The binder covers a mostly helical surface on an NAD(+)-dependent DNA ligase from Mycoplasmopsis, where hydrophobic side chains lie among charged and polar ones. The sequence shown may be just one domain of the enzyme.

Target: MNETNMIEKQIKELVKKINKWNYEYYQLSEPSVSDNKYDVELRKLEVLEANFPEFIQEDSPTKKVGGNIVKEFKEYQHKNLCFL

Starting minibinder, 93 residues: SEEELERLIREATQYLSERHRELVREAVYLAVAGDREGALRVIREIAKEVADDQVAYFFTIQALNVIAREMAGNPEAQELLRELVEELKRLMQ

Predicted structure:
């Protein structure tokens, strides 16, 4: 049985999903997903790409401004937790 | 504290299905309780659940490693969690 690489498939599915959500939010002003769910799925994609860089897609949303914003948000959260 | 452990588990398992999250939680609590044999039984169940799911396997290993890393204040639990990671890797070979 020929096995498709499930990590690569998951990365491609996440890229498609997040790009669709970005389009809905920025072009249509009709978001279909909560901010929390979006953040979780974007972070999931980032973790997979860090560990499997060979599967990073050309159109990955982590290479866009949205991805940079999420990275800055994570750093801010860590500083606040350490302060507490 | 139990509240801090629950927060750690929730964050570490956020990419897992609810079923797999519950199994990881159970294994972690057994490790904290010092119940090595119970924790290993849960690890064997996890191995069966993720046998054909490379994504679930990857995130389960990541979750256990993250939790183990944060358990420096409980060295016995930390070592047992590391043993659970190695056993899961062995079962998935």
């Amino acid at each position: 049985m020929n096995e498709t690489n499930m990590i690569e498939k998951q990365i491609k599915e996440l890229v498609k999903k997040i790009n669709k959500w970005n389009y809905e939010y920025y072009q249509l002003s009709e978001p279909s997903v909560s901010d929390n769910k979006y953040d979780v799925e974007l972070r999931k994609l980032e973790v997979l790409e860090a560990n499997f860089p060979e599967f990073i897609q050309e159109d990955s949303p982590t290479k866009k401004v949205g991805g940079n914003i999420v990275k800055e948000f994570k750093e801010y959260q860590h500083k606040n937790l350490c302060f507490l | 504290s139990e509240e801090e452990l629950e927060r750690l588990i929730r964050e570490a398992t956020q990419y897992l299905s609810e079923r797999h999250r519950e199994l990881v939680r159970e294994a972690v609590y057994l490790a904290v309780a010092g119940d090595r044999e119970g924790a290993l039984r849960v690890i064997r169940e996890i191995a069966k659940e993720v046998a054909d799911d490379q994504v679930a396997y990857f995130f389960t290993i990541q979750a256990l490693n993250v939790i183990a890393r944060e358990m420096a204040g409980n060295p016995e639990a930390q070592e047992l969690l590391r043993e659970l990671v190695e056993e899961l890797k062995r079962l998935m070979q």

Every structure here, and every verdict on whether binding rises, falls or holds, is computed rather than measured. Each round makes replacements in the best design so far, which I'll call the template.

In round 1, p.Asp52Tyr/p.Gln54Gly/p.Ile61Arg appears to improve predicted binding. On binder helix 4, Arg61 forms a salt bridge with target Glu3, where isoleucine had no stable contact. Position 54 trades a hydrogen bond to the backbone of target Met6 for one from its own backbone to target Gln10. Binder Asp53 and the Val55 backbone also gain hydrogen bonds to that glutamine, and Val55 picks up target Leu48. Loop position 52 only grazes target Met6 either way. The credit can't be divided, and all three replacements enter the template.

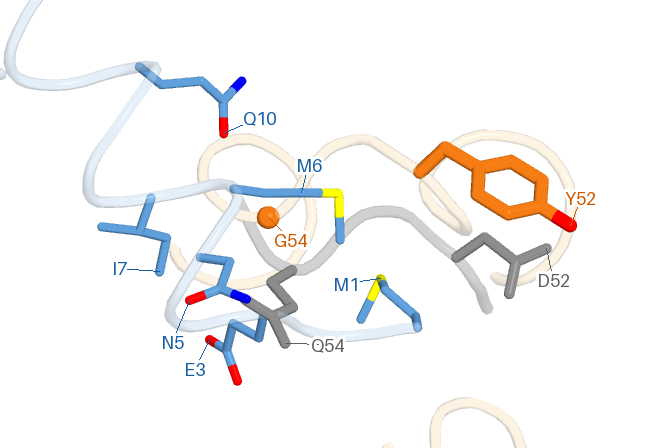
The p.Gln54Gly and p.Asp52Tyr sites near target Glu3, Met6 and Gln10, with old side chains gray, new ones orange and target residues blue. Throughout, dashed lines are the polar contacts of just the one model drawn; a bond that most other predictions lack is treated as absent in the text.

Round 2 tries p.Ala51Ile/p.Gly54Tyr, which, from what the model says, likely diminishes binding sharply. In the template, binder loop residue Ala51 brushes target Met6 and Gly54 bonds to target Gln10. The variant can't be placed reliably, so crowding by the larger side chains is only a guess.

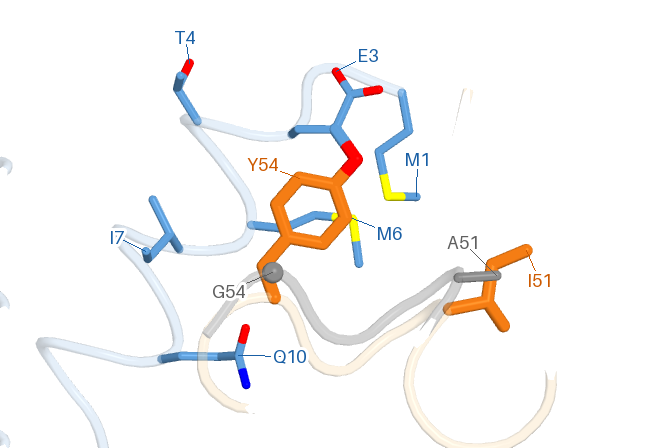
Replacements p.Gly54Tyr and p.Ala51Ile with target Glu3, Met6, Ile7 and Gln10.

In round 3, predicted affinity after p.Tyr57Ala stands far above that of the template. The helix 4 tyrosine rests against target Glu3, which alanine hardly reaches. Perhaps the ring is a poor neighbor for a carboxylate that also pairs with binder Arg61. Less contact can evidently be better, and Ala57 is carried forward.

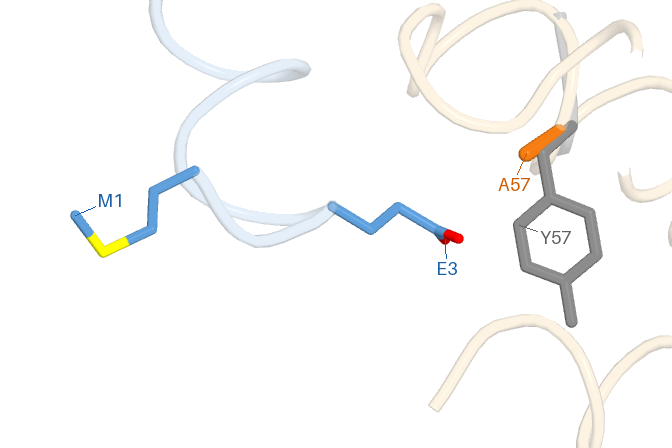
The p.Tyr57Ala site beside target Met1 and Glu3.

Round 4's p.Gln14Met/p.Phe58Trp variant is expected to bind more strongly than the template. On helix 4, Trp58 keeps phenylalanine's contacts with target Leu48, Asn51 and Phe52 and adds target Ile7 and Val47. Binder loop position 14 loses its faint contact with target Val40 and Arg43. The larger ring plausibly fills the hydrophobic patch better, though it isn't tested alone. Both replacements are kept.

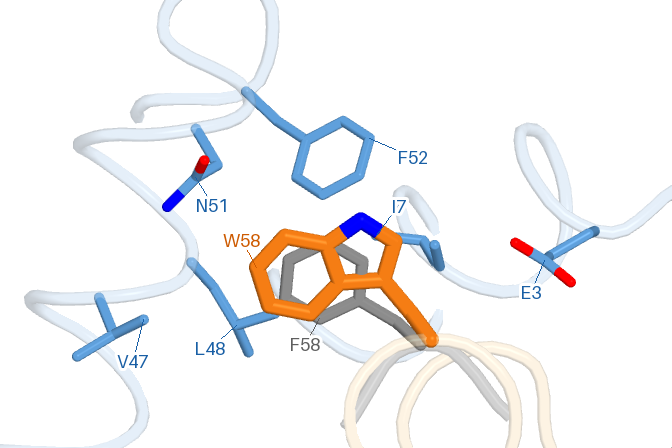
A view of p.Phe58Trp among target Ile7, Val47, Leu48, Asn51 and Phe52, with the old binder laid onto the new pose.

In round 5, p.Gly54Asn appears to impair modelled binding severely. The backbone hydrogen bond to target Gln10 survives and the new side chain meets target Glu3 and Met6, but binder Val55 loses target Ile7. My reading is that a side chain here acts as a wedge, spoiling the packing next door. Glycine stays.

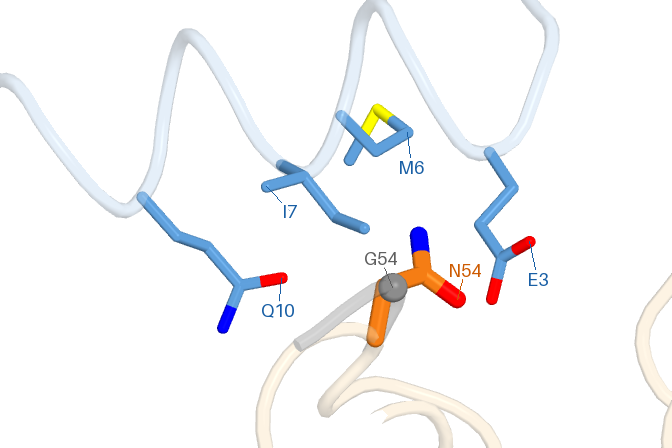
Replacement p.Gly54Asn with target Glu3, Met6, Ile7 and Gln10.

Round 6 is p.Ala57Arg, and according to the model it likely has little effect on binding. Where alanine just skims target Glu3, arginine forms a salt bridge to it and lies against both it and target Met6. The cost of desolvating and ordering a long side chain may cancel the gain. The template keeps Ala57, but note that size alone can't explain tyrosine's poorer showing here.

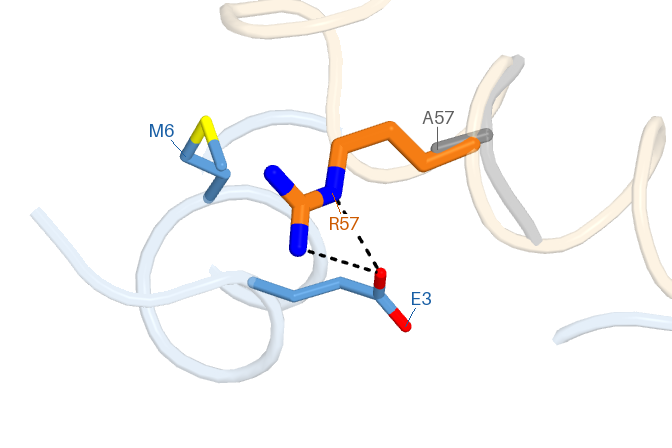
The p.Ala57Arg site next to target Glu3 and Met6.

In round 7, computed affinity after p.Gly54Ala/p.Arg61Lys/p.Val66Glu stands below the template's. Binder Ala54 retains the backbone bond to target Gln10 while pressing on target Glu3 and Met6, and Lys61 preserves the salt bridge. Farther along helix 4, Glu66 gives up valine's contact with target Phe83, and the binder's pose shifts. Either the added methyl or the lost hydrophobic contact could be responsible, and lysine can't be cleared. None is kept.

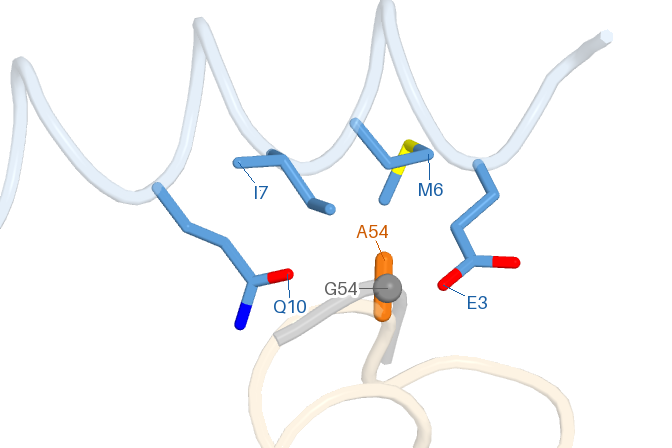
A close-up of p.Gly54Ala with target Glu3, Met6, Ile7 and Gln10.

The p.Val55Leu/p.Gln62Met variant of round 8 is predicted to bind much more weakly than the template. Both sites are on helix 4. Leu55 has the same target partners as valine (Ile7, Gln10 and Leu48), while Met62 abandons glutamine's contact with target Phe83 and only grazes target Val47. That loss is the visible suspect, although leucine's shape may matter too.

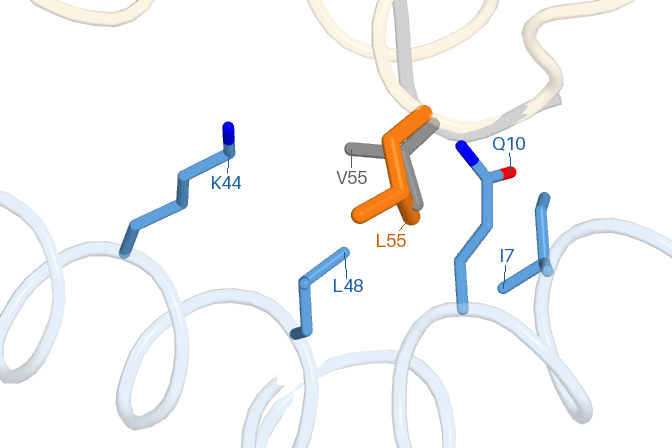
Replacement p.Val55Leu among target Ile7, Gln10, Lys44 and Leu48.

In round 9, p.Gly54Arg/p.Val55Glu/p.Arg69Asp appears to weaken predicted binding greatly. No dependable pose emerges. Judging from the template, the variant puts bulk where Gly54 approaches target Gln10, and charge where Val55 meets target Ile7 and Leu48. Binder Arg69, also on helix 4, has no stable target contact to lose.

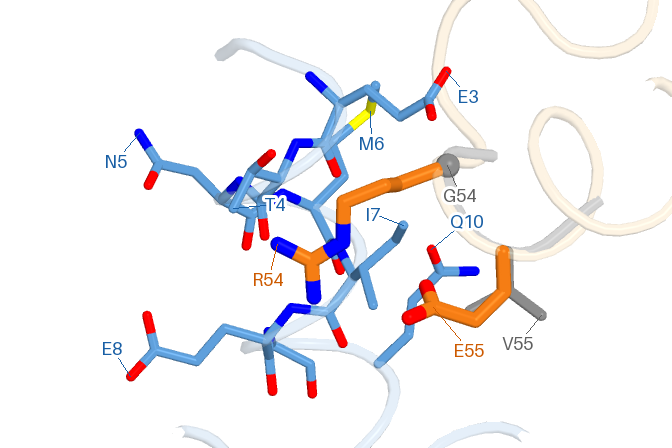
The p.Val55Glu and p.Gly54Arg sites near target Glu3, Met6, Ile7 and Gln10, with the variant laid onto the template's pose.

Round 10 makes p.Arg61Tyr, which the model suggests diminishes binding by a wide margin. Arginine pairs with target Glu3, while the tyrosine variant has no trustworthy placement. A neutral ring can't form that salt bridge, so this single replacement points to a need for positive charge.

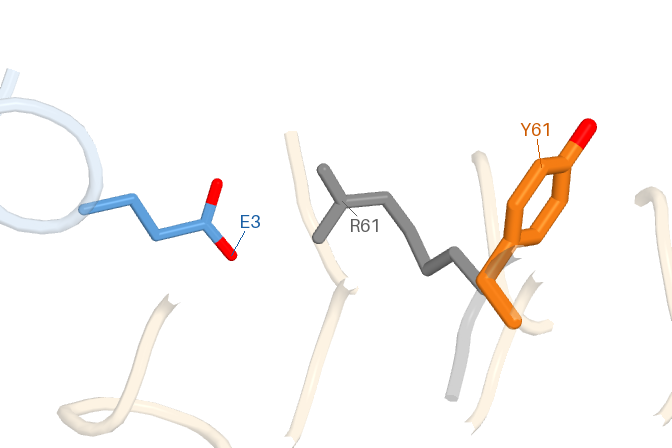
Replacement p.Arg61Tyr beside target Glu3.

In round 11, modelled affinity after p.Met14Lys/p.Gly54Gln/p.Phe59Arg falls far below the template's. Binder Met14 has no lasting target contact, but Gly54 bonds to target Gln10, and Phe59 on helix 4 nestles against target Lys44, Val47, Leu48 and Phe83. The new contacts are uncertain. Arginine would bring charge into a greasy site beside a lysine, though restoring Gln54 may also hurt.

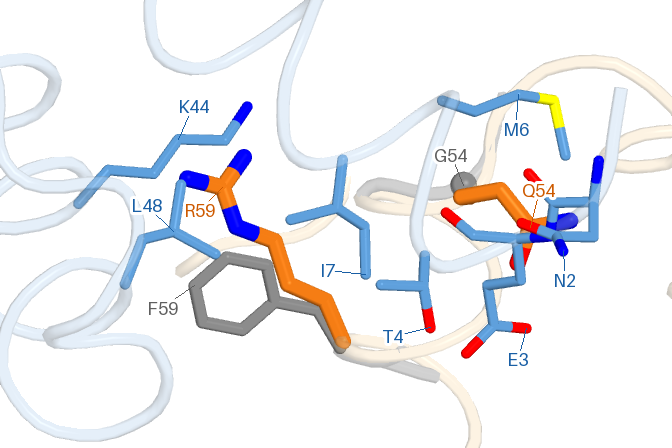
The p.Phe59Arg and p.Gly54Gln sites with target Met6, Ile7, Lys44 and Leu48, the variant overlaid on the template's pose.

Round 12's p.Gln62Ile variant will presumably, going by the prediction, bind far more weakly than the template. Binder Gln62 lies against target Phe83, and with isoleucine the complex is no longer modelled with confidence. A hydrophobic residue might seem a natural partner for that ring, and the contacts don't explain the result.

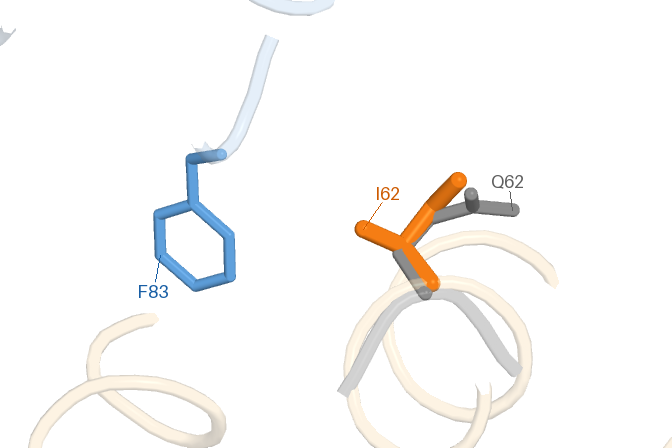
A close-up of p.Gln62Ile with target Phe83.

In round 13, p.Gly54Glu appears to damage computed binding badly. Glycine's backbone bonds to target Gln10, whereas the variant yields no reliable arrangement. Glutamate probably crowds this close approach, and its charge may also repel target Glu3.

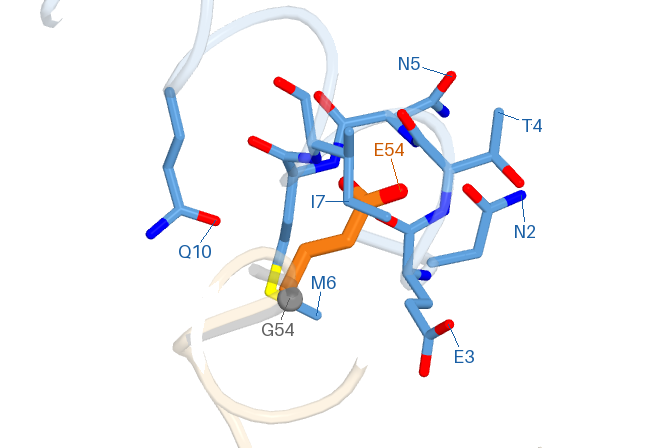
Replacement p.Gly54Glu near target Glu3, Met6, Ile7 and Gln10, with the variant superimposed on the template's pose.

Round 14 tests p.Val55Ile, and from what the model says, binding likely stays about the same. Ile55 keeps the backbone hydrogen bond to target Gln10 and the packing against target Gln10 and Leu48, though it loses target Ile7. Another beta-branched hydrophobic residue seems acceptable here, but Val55 remains in the template.

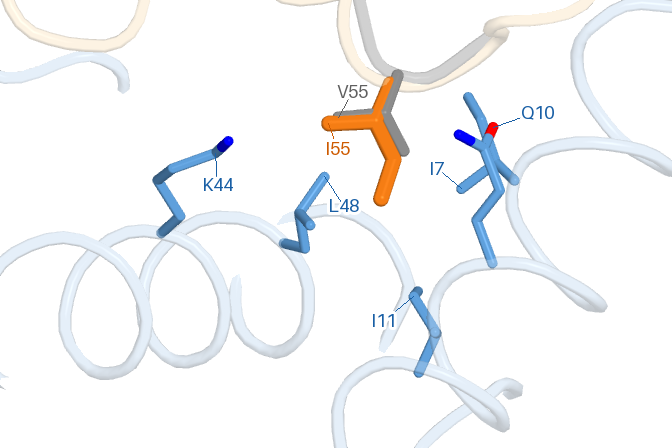
The p.Val55Ile site among target Ile7, Gln10, Ile11, Lys44 and Leu48.

In round 15, predicted affinity after p.Gly54Met/p.Val55Glu/p.Val66Thr stands far below that of the template. The original residues together engage target Ile7, Gln10, Leu48 and Phe83, and the variant can't be positioned with any certainty. Bulk at binder position 54, charge at 55 and polarity at 66 are all plausible causes.

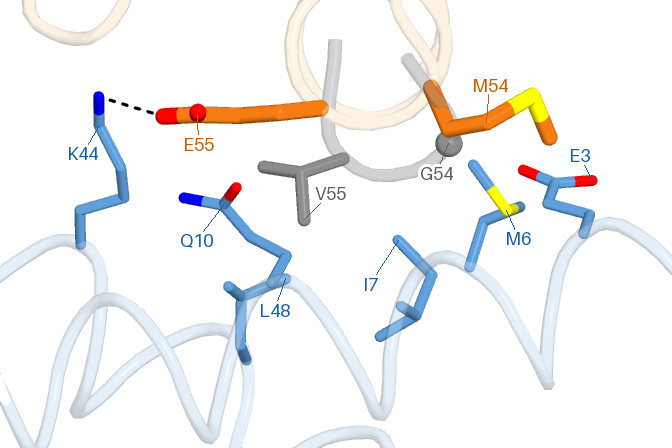
Replacements p.Val55Glu and p.Gly54Met with target Met6, Ile7, Gln10 and Leu48.

The p.Gly54Arg/p.Ala57Asn/p.Val66Trp variant of round 16 is expected to show much weaker binding than the template. With no credible pose, I can't say what becomes of Gly54's bond to target Gln10, Ala57's light touch on target Glu3 or Val66's packing on target Phe83. Losing glycine could suffice, given the single replacements there, but the other changes may contribute.

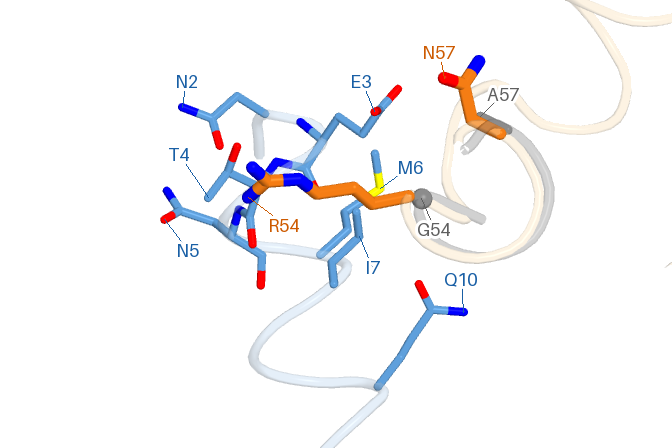
The p.Gly54Arg and p.Ala57Asn sites near target Glu3, Met6, Ile7 and Gln10, with the variant laid onto the template's pose.

The best design overall is the round 4 template, which carries p.Gln14Met/p.Asp52Tyr/p.Gln54Gly/p.Tyr57Ala/p.Phe58Trp/p.Ile61Arg. It is predicted to bind far better than the start, and its interface is modelled with confidence.

Its sequence: SEEELERLIREATMYLSERHRELVREAVYLAVAGDREGALRVIREIAKEVAYDGVAAWFTRQALNVIAREMAGNPEAQELLRELVEELKRLMQ

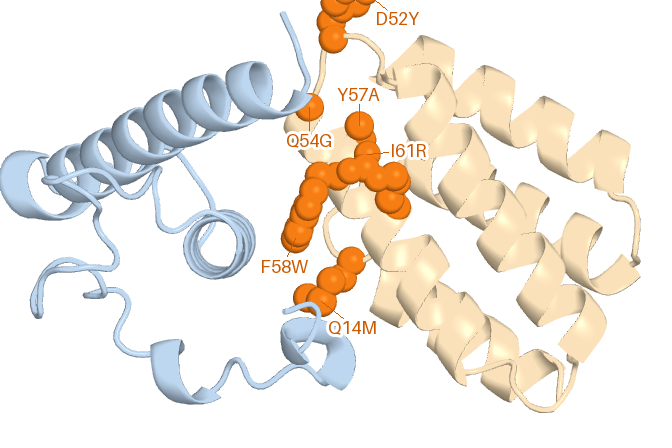
The whole final complex, with the target pale blue, the binder pale orange and side chains that differ from the start as orange spheres.

Against this target, the predictions favor a hydrophobic face on binder helix 4. That means valine or isoleucine at 55 against target Leu48, a large aromatic at 58 reaching from target Ile7 to Phe52, and phenylalanine at 59 against target Lys44, Val47, Leu48 and Phe83. Binder Gln62 and Val66 also cover target Phe83, while binder Tyr15, which is never varied, rests on target Val40, Arg43, Lys44 and Val47. The preferences at 58, 59 and 66 come only from combined replacements, so hold them loosely.

On the polar side, the predictions favor glycine at binder position 54, where its backbone joins Asp53 and Val55 in hydrogen bonding to target Gln10, and arginine at 61 opposite target Glu3. Position 57 accepts alanine or arginine. They disfavor adding a side chain at 54, tyrosine at 57 or 61, and isoleucine at 62, and, less certainly, charge at 55, 59 or 66.